Side-chain preferences of a minibinder against a DUF3889 protein

The binding site on this DUF3889 domain-containing protein from Bacillaceae poses a problem of mixed chemistry. Its strands and loops place aromatic and aliphatic side chains among glutamines, basic residues and a few acids. A binder must cover the nonpolar surface while leaving the polar groups either paired or open to water. The structures described here are models, and every effect on binding is a computed prediction rather than a measurement.

Target sequence: MKKWIFFLTLLYGLTFSPVSFLSEAQAVSQKAWEDVAVNETKKRYPLSQVLFSQKIWDNSKKDITVKQYRLTLREGMEDFAVYTTITYDSSTGEIKKVQVIPEA

Starting minibinder, 86 residues: NDPNEEEVGTAVFKVDDDHALIVNMLVGGDIRGVDYFVWRLGGPEPELSKRVESKTNLVEEIFEFDGKKYRFIADLKNLTAEFEQL

This is the structural model for those sequences.
């Protein structure tokens, strides 16, 4: 025989908050451009492993947004850095320019 | 090529064993100039950061860092730059 107290507790315990879903979507969106920078860098250095990435410049305007990352790469026994700069349309996210420039 | 379209070019130079100069050239809209940084390699923030506006396509900047003088010249038409220690 089921107790009515157990049944009421089960009903209230099954509610879910939509806030958790929104937080995950925002975290993915914020990381998306870093992932783009990593992928574009690996196109130029296909044998490399990305050890570390850091956003160093963010210039967001109405029409154009620029994000610039310093990436630390390992290729074989060598560690080196590159600067990857992504220019994109602020409203559509269309990539207009990608530059990958070694640090020295 | 839309004359109101903004363009960005980047040049990177070695300042010394521990520092790099990043020259970000900005052209279009209401903006013509350079944002530049001296960045300590592996560091969390720039050691020097400055914006230079220009009415022409040529930006010459002389700056001092760690007791030494440096010069860069940015060509905003071609989005290229040169750098030297004075």

Each mutant is built on and compared with the current lead, which is initially the starting design. All edits are in the binder.

T10Y replaces a threonine in the binder's first strand that hydrogen-bonds to target Gln68 and rests against Ile101. The mutant is predicted to perform worse than the current lead and is set aside. It has no reliable modeled placement, so its contacts are unknown. A tyrosine ring is probably too large to reproduce the threonine's close polar contact.

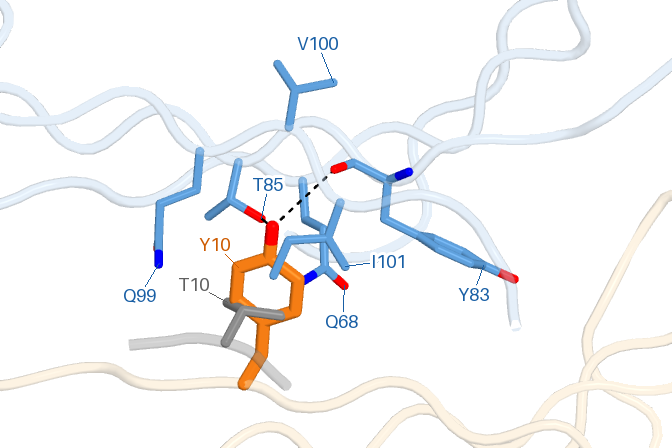
T10Y, with the old side chain in gray, the new one in orange and target residues, including Gln68, Tyr83 and Ile101, in blue. Dashes in these pictures mark polar contacts in a single prediction; the description keeps to bonds found in a majority of the models.

W39F shrinks a third-strand aromatic residue that lies against target Gln54 and Ile56. This binder is expected to bind about as avidly as the current lead, and the edit is not kept. Phe39 retains the Ile56 contact alone, suggesting that the tryptophan's reach to Gln54 adds little.

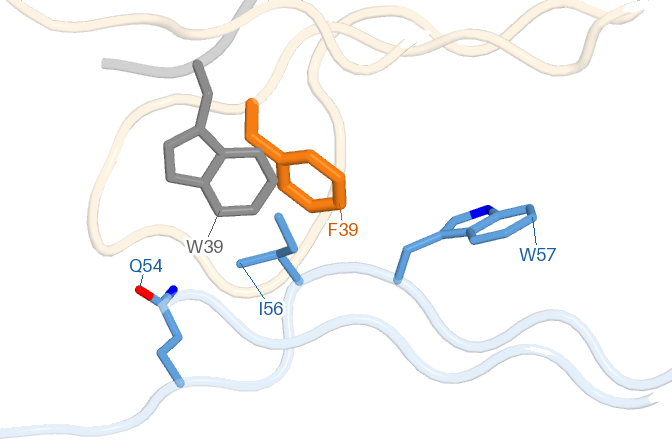
W39F beside target Gln54, Ile56 and Trp57.

N24S shortens a second-strand asparagine that contacts target Trp57 and hydrogen-bonds to Gln68. The computed verdict is an impaired binder, and the lead stands. No dependable complex emerges, but serine may be too short to serve both target residues.

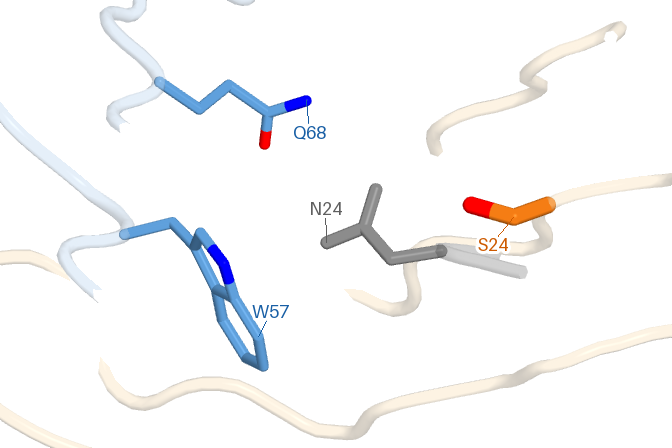
N24S with target Trp57 and Gln68.

F37V removes a third-strand ring that leans on target Trp57. The prediction is no real difference, so phenylalanine stays. Val37 makes no consistent target contact, while binder Ile22 gains one with target Ile56 and binder Leu41 with target Arg70. Either the ring contributes little or these gains offset its loss.

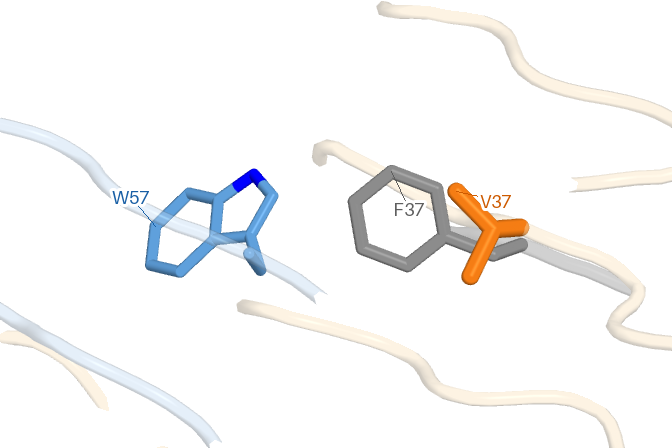
F37V next to target Trp57.

L41R puts a positive charge on a binder loop where leucine touches target Glu103. The models suggest that it makes the binder more potent, and the mutant becomes the current lead. Arg41 keeps the contact and adds a salt bridge to Glu103. It also lies against target Arg70, but pairing with the acid appears to outweigh repulsion from that like charge.

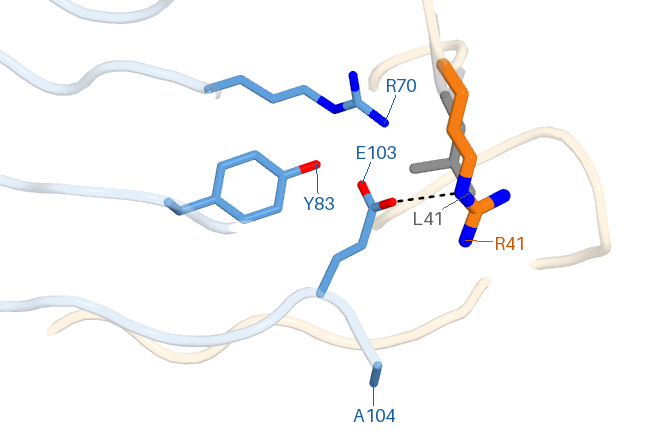
L41R among target Arg70, Tyr83, Glu103 and Ala104.

G9L, N24W and G42D come together. In the binder, first-strand Gly9 grazes target Gln99, Asn24 engages target Trp57 and Gln68, and loop residue Gly42 just reaches target Arg70. The mutant is predicted to perform far worse than the current lead and is dropped. Its placement is uncertain and the edits cannot be separated, although the N24S result makes loss of the asparagine a plausible contributor.

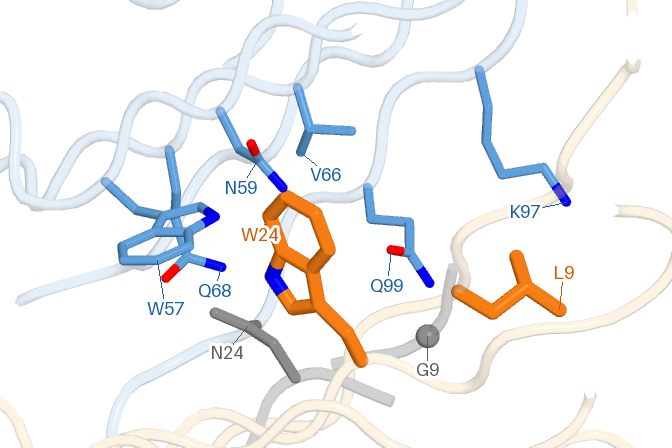
N24W and G9L with target residues including Trp57, Gln68 and Gln99.

V12M, D35E and R41L alter the first strand, the third strand and a loop. Binder Val12 sits against target Tyr83 and Ile101, Asp35 against target Trp57, and Arg41 against target Arg70 and its salt-bridge partner Glu103. The mutant is expected to bind far less avidly, leaving the lead unchanged. No trustworthy arrangement is available to inspect. Reversing L41R presumably costs something, and the two longer side chains may add crowding.

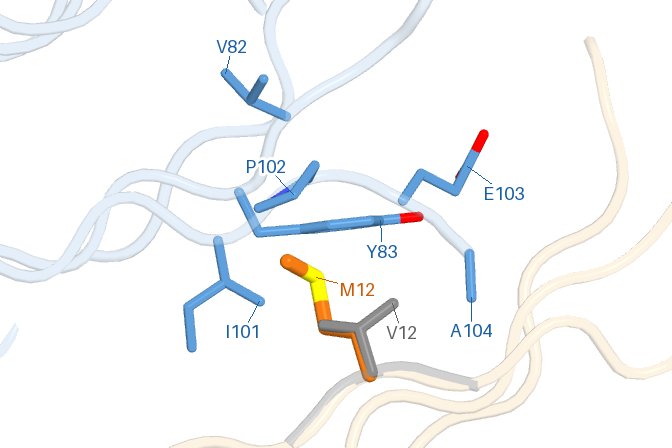
V12M laid onto the earlier design's pose, near target Tyr83, Ile101 and Glu103.

T10H, D35F and P44Q replace the threonine at target Gln68 and Ile101, the aspartate at target Trp57, and a loop proline whose backbone hydrogen-bonds to target Gln54. The computed verdict is a severely impaired binder, which is discarded. The models settle on no clear binding mode. Rings may fit poorly in place of the two compact side chains, consistent with T10Y, but no single edit can be blamed.

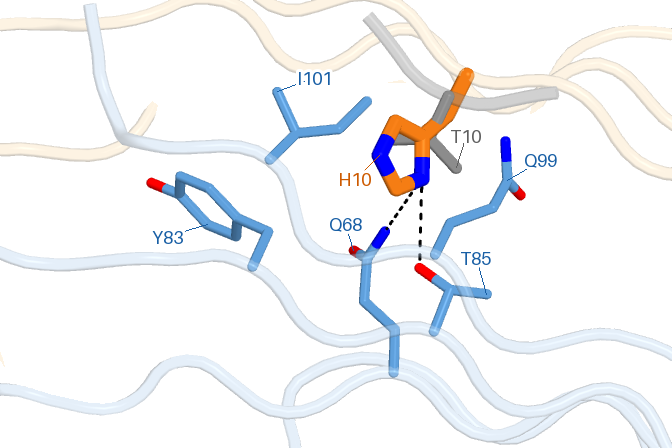
T10H with target Gln68, Tyr83, Thr85, Gln99 and Ile101.

F37M exchanges the third-strand ring against target Trp57 for a flexible thioether. The prediction is far better binding, and the edit joins L41R in the current lead. Met37 still contacts Trp57. Elsewhere, binder Glu7 gains a salt bridge to target Lys97, and binder Glu6 gains a hydrogen bond to the backbone of target Ile64 while approaching the like-charged Asp63. Methionine may adapt to the indole better than rigid phenylalanine while reaching farther than valine, though the local contacts alone do not explain so large a gain.

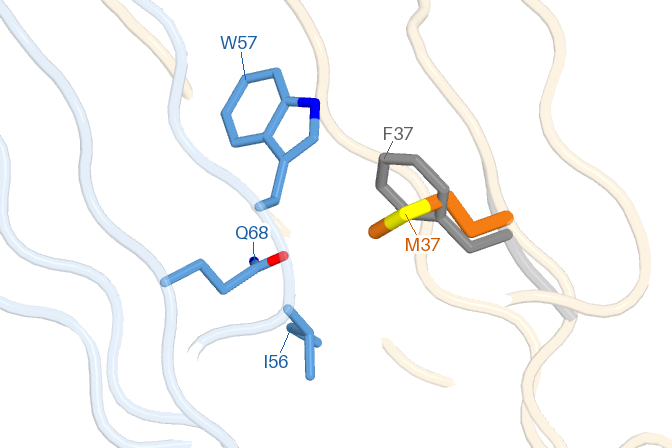
F37M beside target Ile56, Trp57 and Gln68.

K14I removes the charge from a first-strand residue that touches target Ala104. The models suggest a less potent binder, and lysine is retained. Ile14 contacts target Glu103 instead. Binder Glu6 loses its hydrogen bond to target Ile64, binder Arg41 moves against target Arg70, and binder Arg51 gains a hydrogen bond to target Asn59. A positive side chain may suit the surroundings of Glu103 better than a hydrocarbon does.

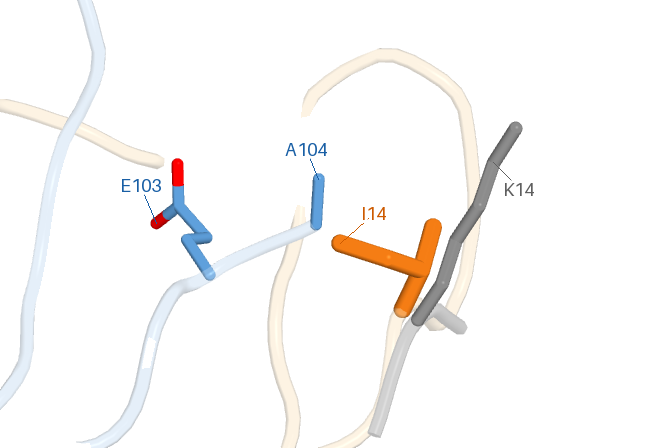
K14I with target Glu103 and Ala104.

F13P places proline in the first strand, where phenylalanine only brushes target Ala104. The mutant is predicted to perform on par with the current lead and is not adopted. Pro13 has no persistent target contact, and binder Glu6 loses its contact with target Lys61, its hydrogen bond to Ile64 and its proximity to Asp63. Proline often disrupts strands, so its tolerance here may reflect a peripheral position.

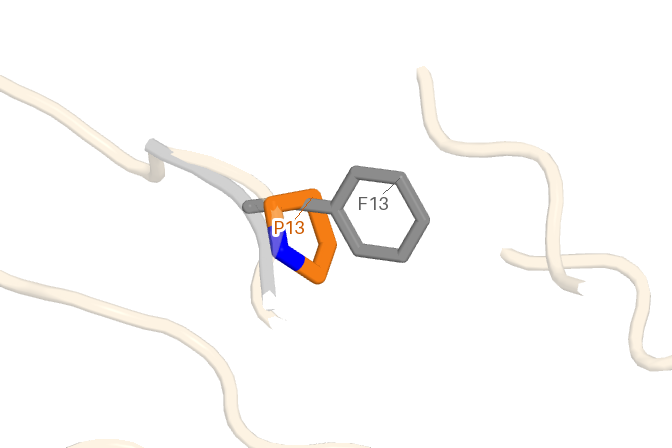
F13P, with no target residue close enough to be drawn.

W39R puts a charge in place of the third-strand tryptophan, which in this lead contacts target Ile56. The mutant is expected to bind less avidly and is set aside. Arg39 still reaches Ile56, while binder Glu6 loses its contact with target Lys61 and its hydrogen bond to Ile64. Given the tolerance for phenylalanine, an aromatic face probably suits Ile56 better than a cation does.

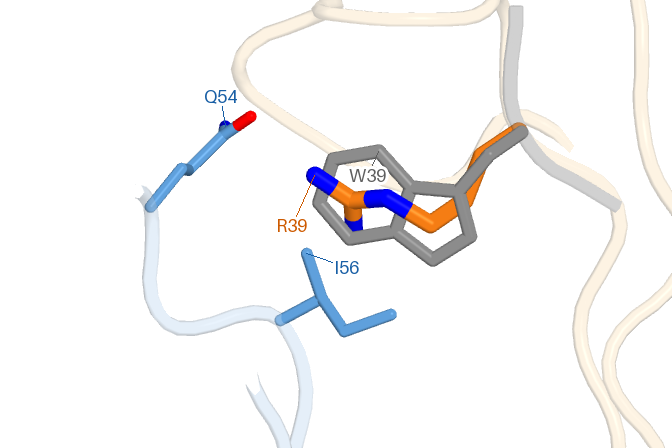
W39R beside target Gln54 and Ile56.

E6R, I22V and R41L are combined. Binder loop residue Glu6 touches target Lys61 and Ile64 and hydrogen-bonds to the backbone of Asp63 and Ile64, while second-strand Ile22 contacts target Ile56 and Tyr83. Binder Arg41 pairs with target Glu103 and bonds to the Ala104 backbone. The computed verdict is a greatly impaired binder, and the lead stands. Arg6 only skims the target, Val22 keeps Tyr83 alone, and Leu41 touches Glu103 without the polar bonds. Binder Glu7 and Thr10 also lose links to target Lys97 and Gln99. These accumulated losses probably outweigh new contacts elsewhere with target Glu103 and Gln54.

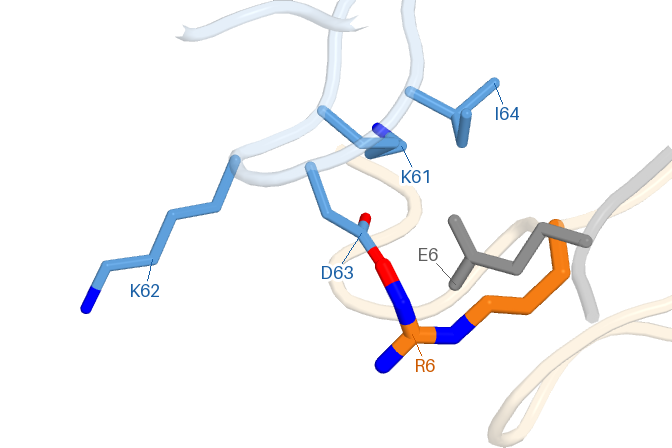
E6R with target Lys61, Lys62, Asp63 and Ile64.

E6P, A20R and G28Y replace the same loop glutamate and two second-strand residues with only marginal contacts, Ala20 near target Tyr83 and Glu103, and Gly28 near target Lys61. The prediction is better binding, and all three edits enter the current lead. Pro6 nestles against target Ile64, Thr87 and Lys96. Arg20 contacts target Glu103 and hydrogen-bonds to the Ala104 backbone, while Tyr28 lies along target Lys62 and Ile64 and hydrogen-bonds to Asp63. The backbone bond of binder Val8 shifts from target Lys97 to Gln99, and the Glu7 and Thr10 links to those residues are lost. Broader coverage of the target's loops may explain the gain, but the share of each edit is unknown.

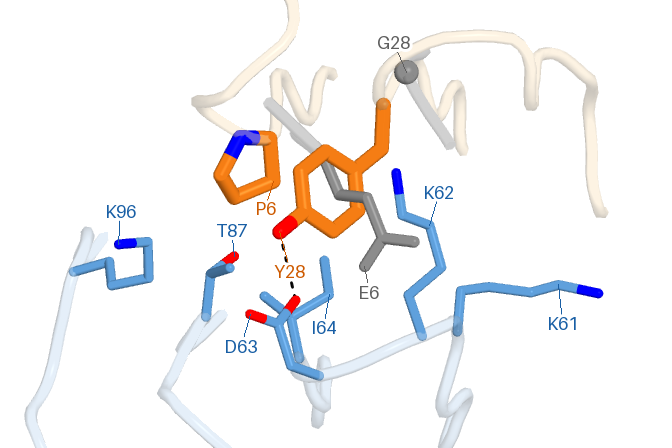
E6P and G28Y with target Lys61 through Ile64, Thr87 and Lys96.

G42D, now alone, adds an acid at a loop glycine in glancing contact with target Gln54 and Arg70. The models suggest an equally potent binder, and glycine stays. Asp42 only grazes target Phe52 and Gln54 and forms no salt bridge, while contacts gained and lost elsewhere appear to balance. This points to G9L or N24W as the likelier liability in the earlier triple mutant, although the background differs.

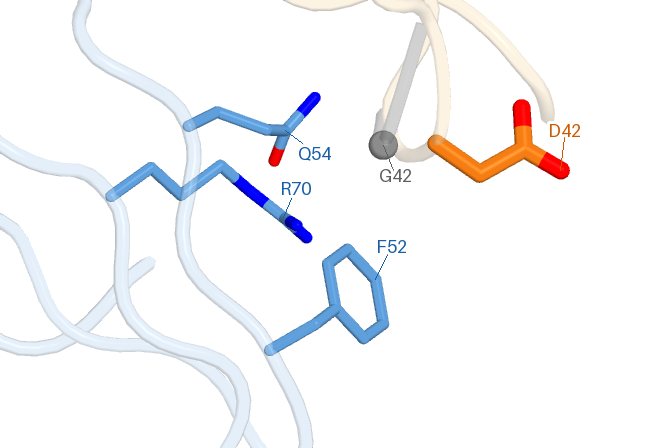
G42D near target Phe52, Gln54 and Arg70.

D35S trims the third-strand aspartate, which in this lead both rests against target Trp57 and hydrogen-bonds to it. The mutant is predicted to perform far worse and is dropped. Ser35 scarcely reaches Trp57, and new backbone bonds to target Lys97 and Gln54 do not compensate. A carboxylate placed to accept a hydrogen bond from the indole seems important, which also fits the poor predictions for the combinations containing D35E and D35F.

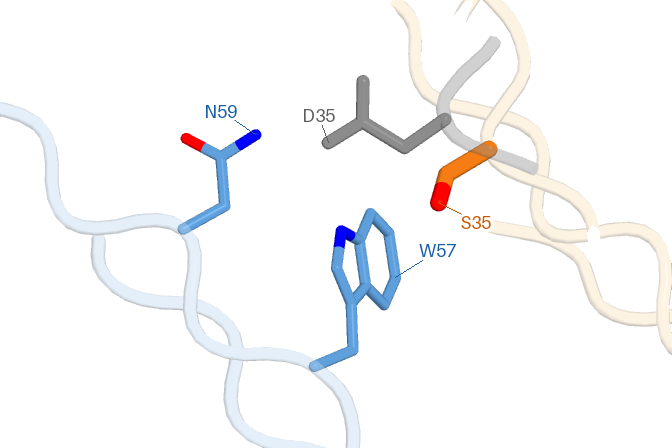
D35S with target Trp57 and Asn59.

P6V replaces the loop proline that contacts target Ile64, Thr87 and Lys96. This binder is expected to bind about as avidly as the current lead, so proline remains. Val6 keeps Ile64 and Thr87, and binder Glu5 loses its salt bridge to target Lys96. Binder Tyr28 gains a contact with target Lys61, and binder Asp35 a hydrogen bond to target Asn59. Either compact nonpolar residue seems adequate here.

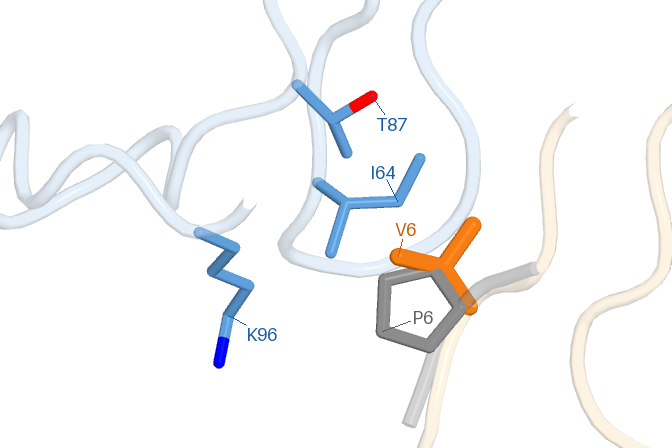
P6V beside target Ile64, Thr87 and Lys96.

The best design overall carries E6P, A20R, G28Y, F37M and L41R. It is predicted to bind far better than the starting design, and its interface is modeled with confidence.

Final sequence: NDPNEPEVGTAVFKVDDDHRLIVNMLVYGDIRGVDYMVWRRGGPEPELSKRVESKTNLVEEIFEFDGKKYRFIADLKNLTAEFEQL

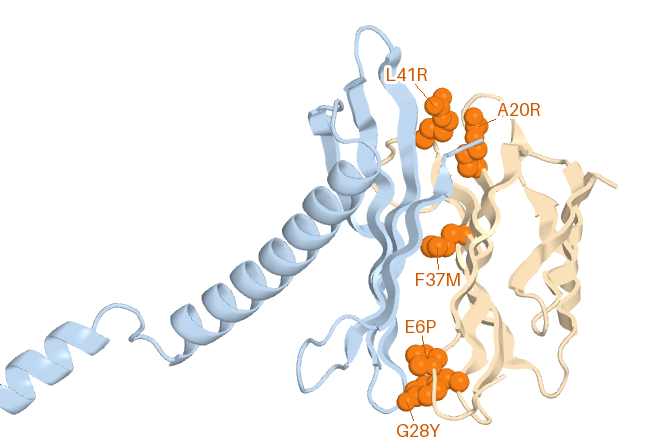
The whole final complex, with the target in pale blue, the binder in pale orange and the side chains that differ from the start as orange spheres.

The predictions favor a binder that surrounds target Trp57 and Gln68 with closely fitted side chains: Thr10, Asn24 and Asp35 for hydrogen bonds, and flexible Met37 for packing. Binder Val8, Val12 and Ile22 supply nonpolar contacts around target Trp57, Val66 and Tyr83, although none is tested alone. Position 39 favors an aromatic ring against target Ile56, and the region facing target Glu103 favors positive charge, as at binder Arg41 and Lys14. A compact nonpolar residue at position 6, Arg20 and Tyr28 are favored as a group, while positions 13 and 42 tolerate the single edits tried. The models argue against a bulky ring at position 10, shortening to serine at 24 or 35, arginine at 39, and aliphatic residues in place of the positive charges near Glu103.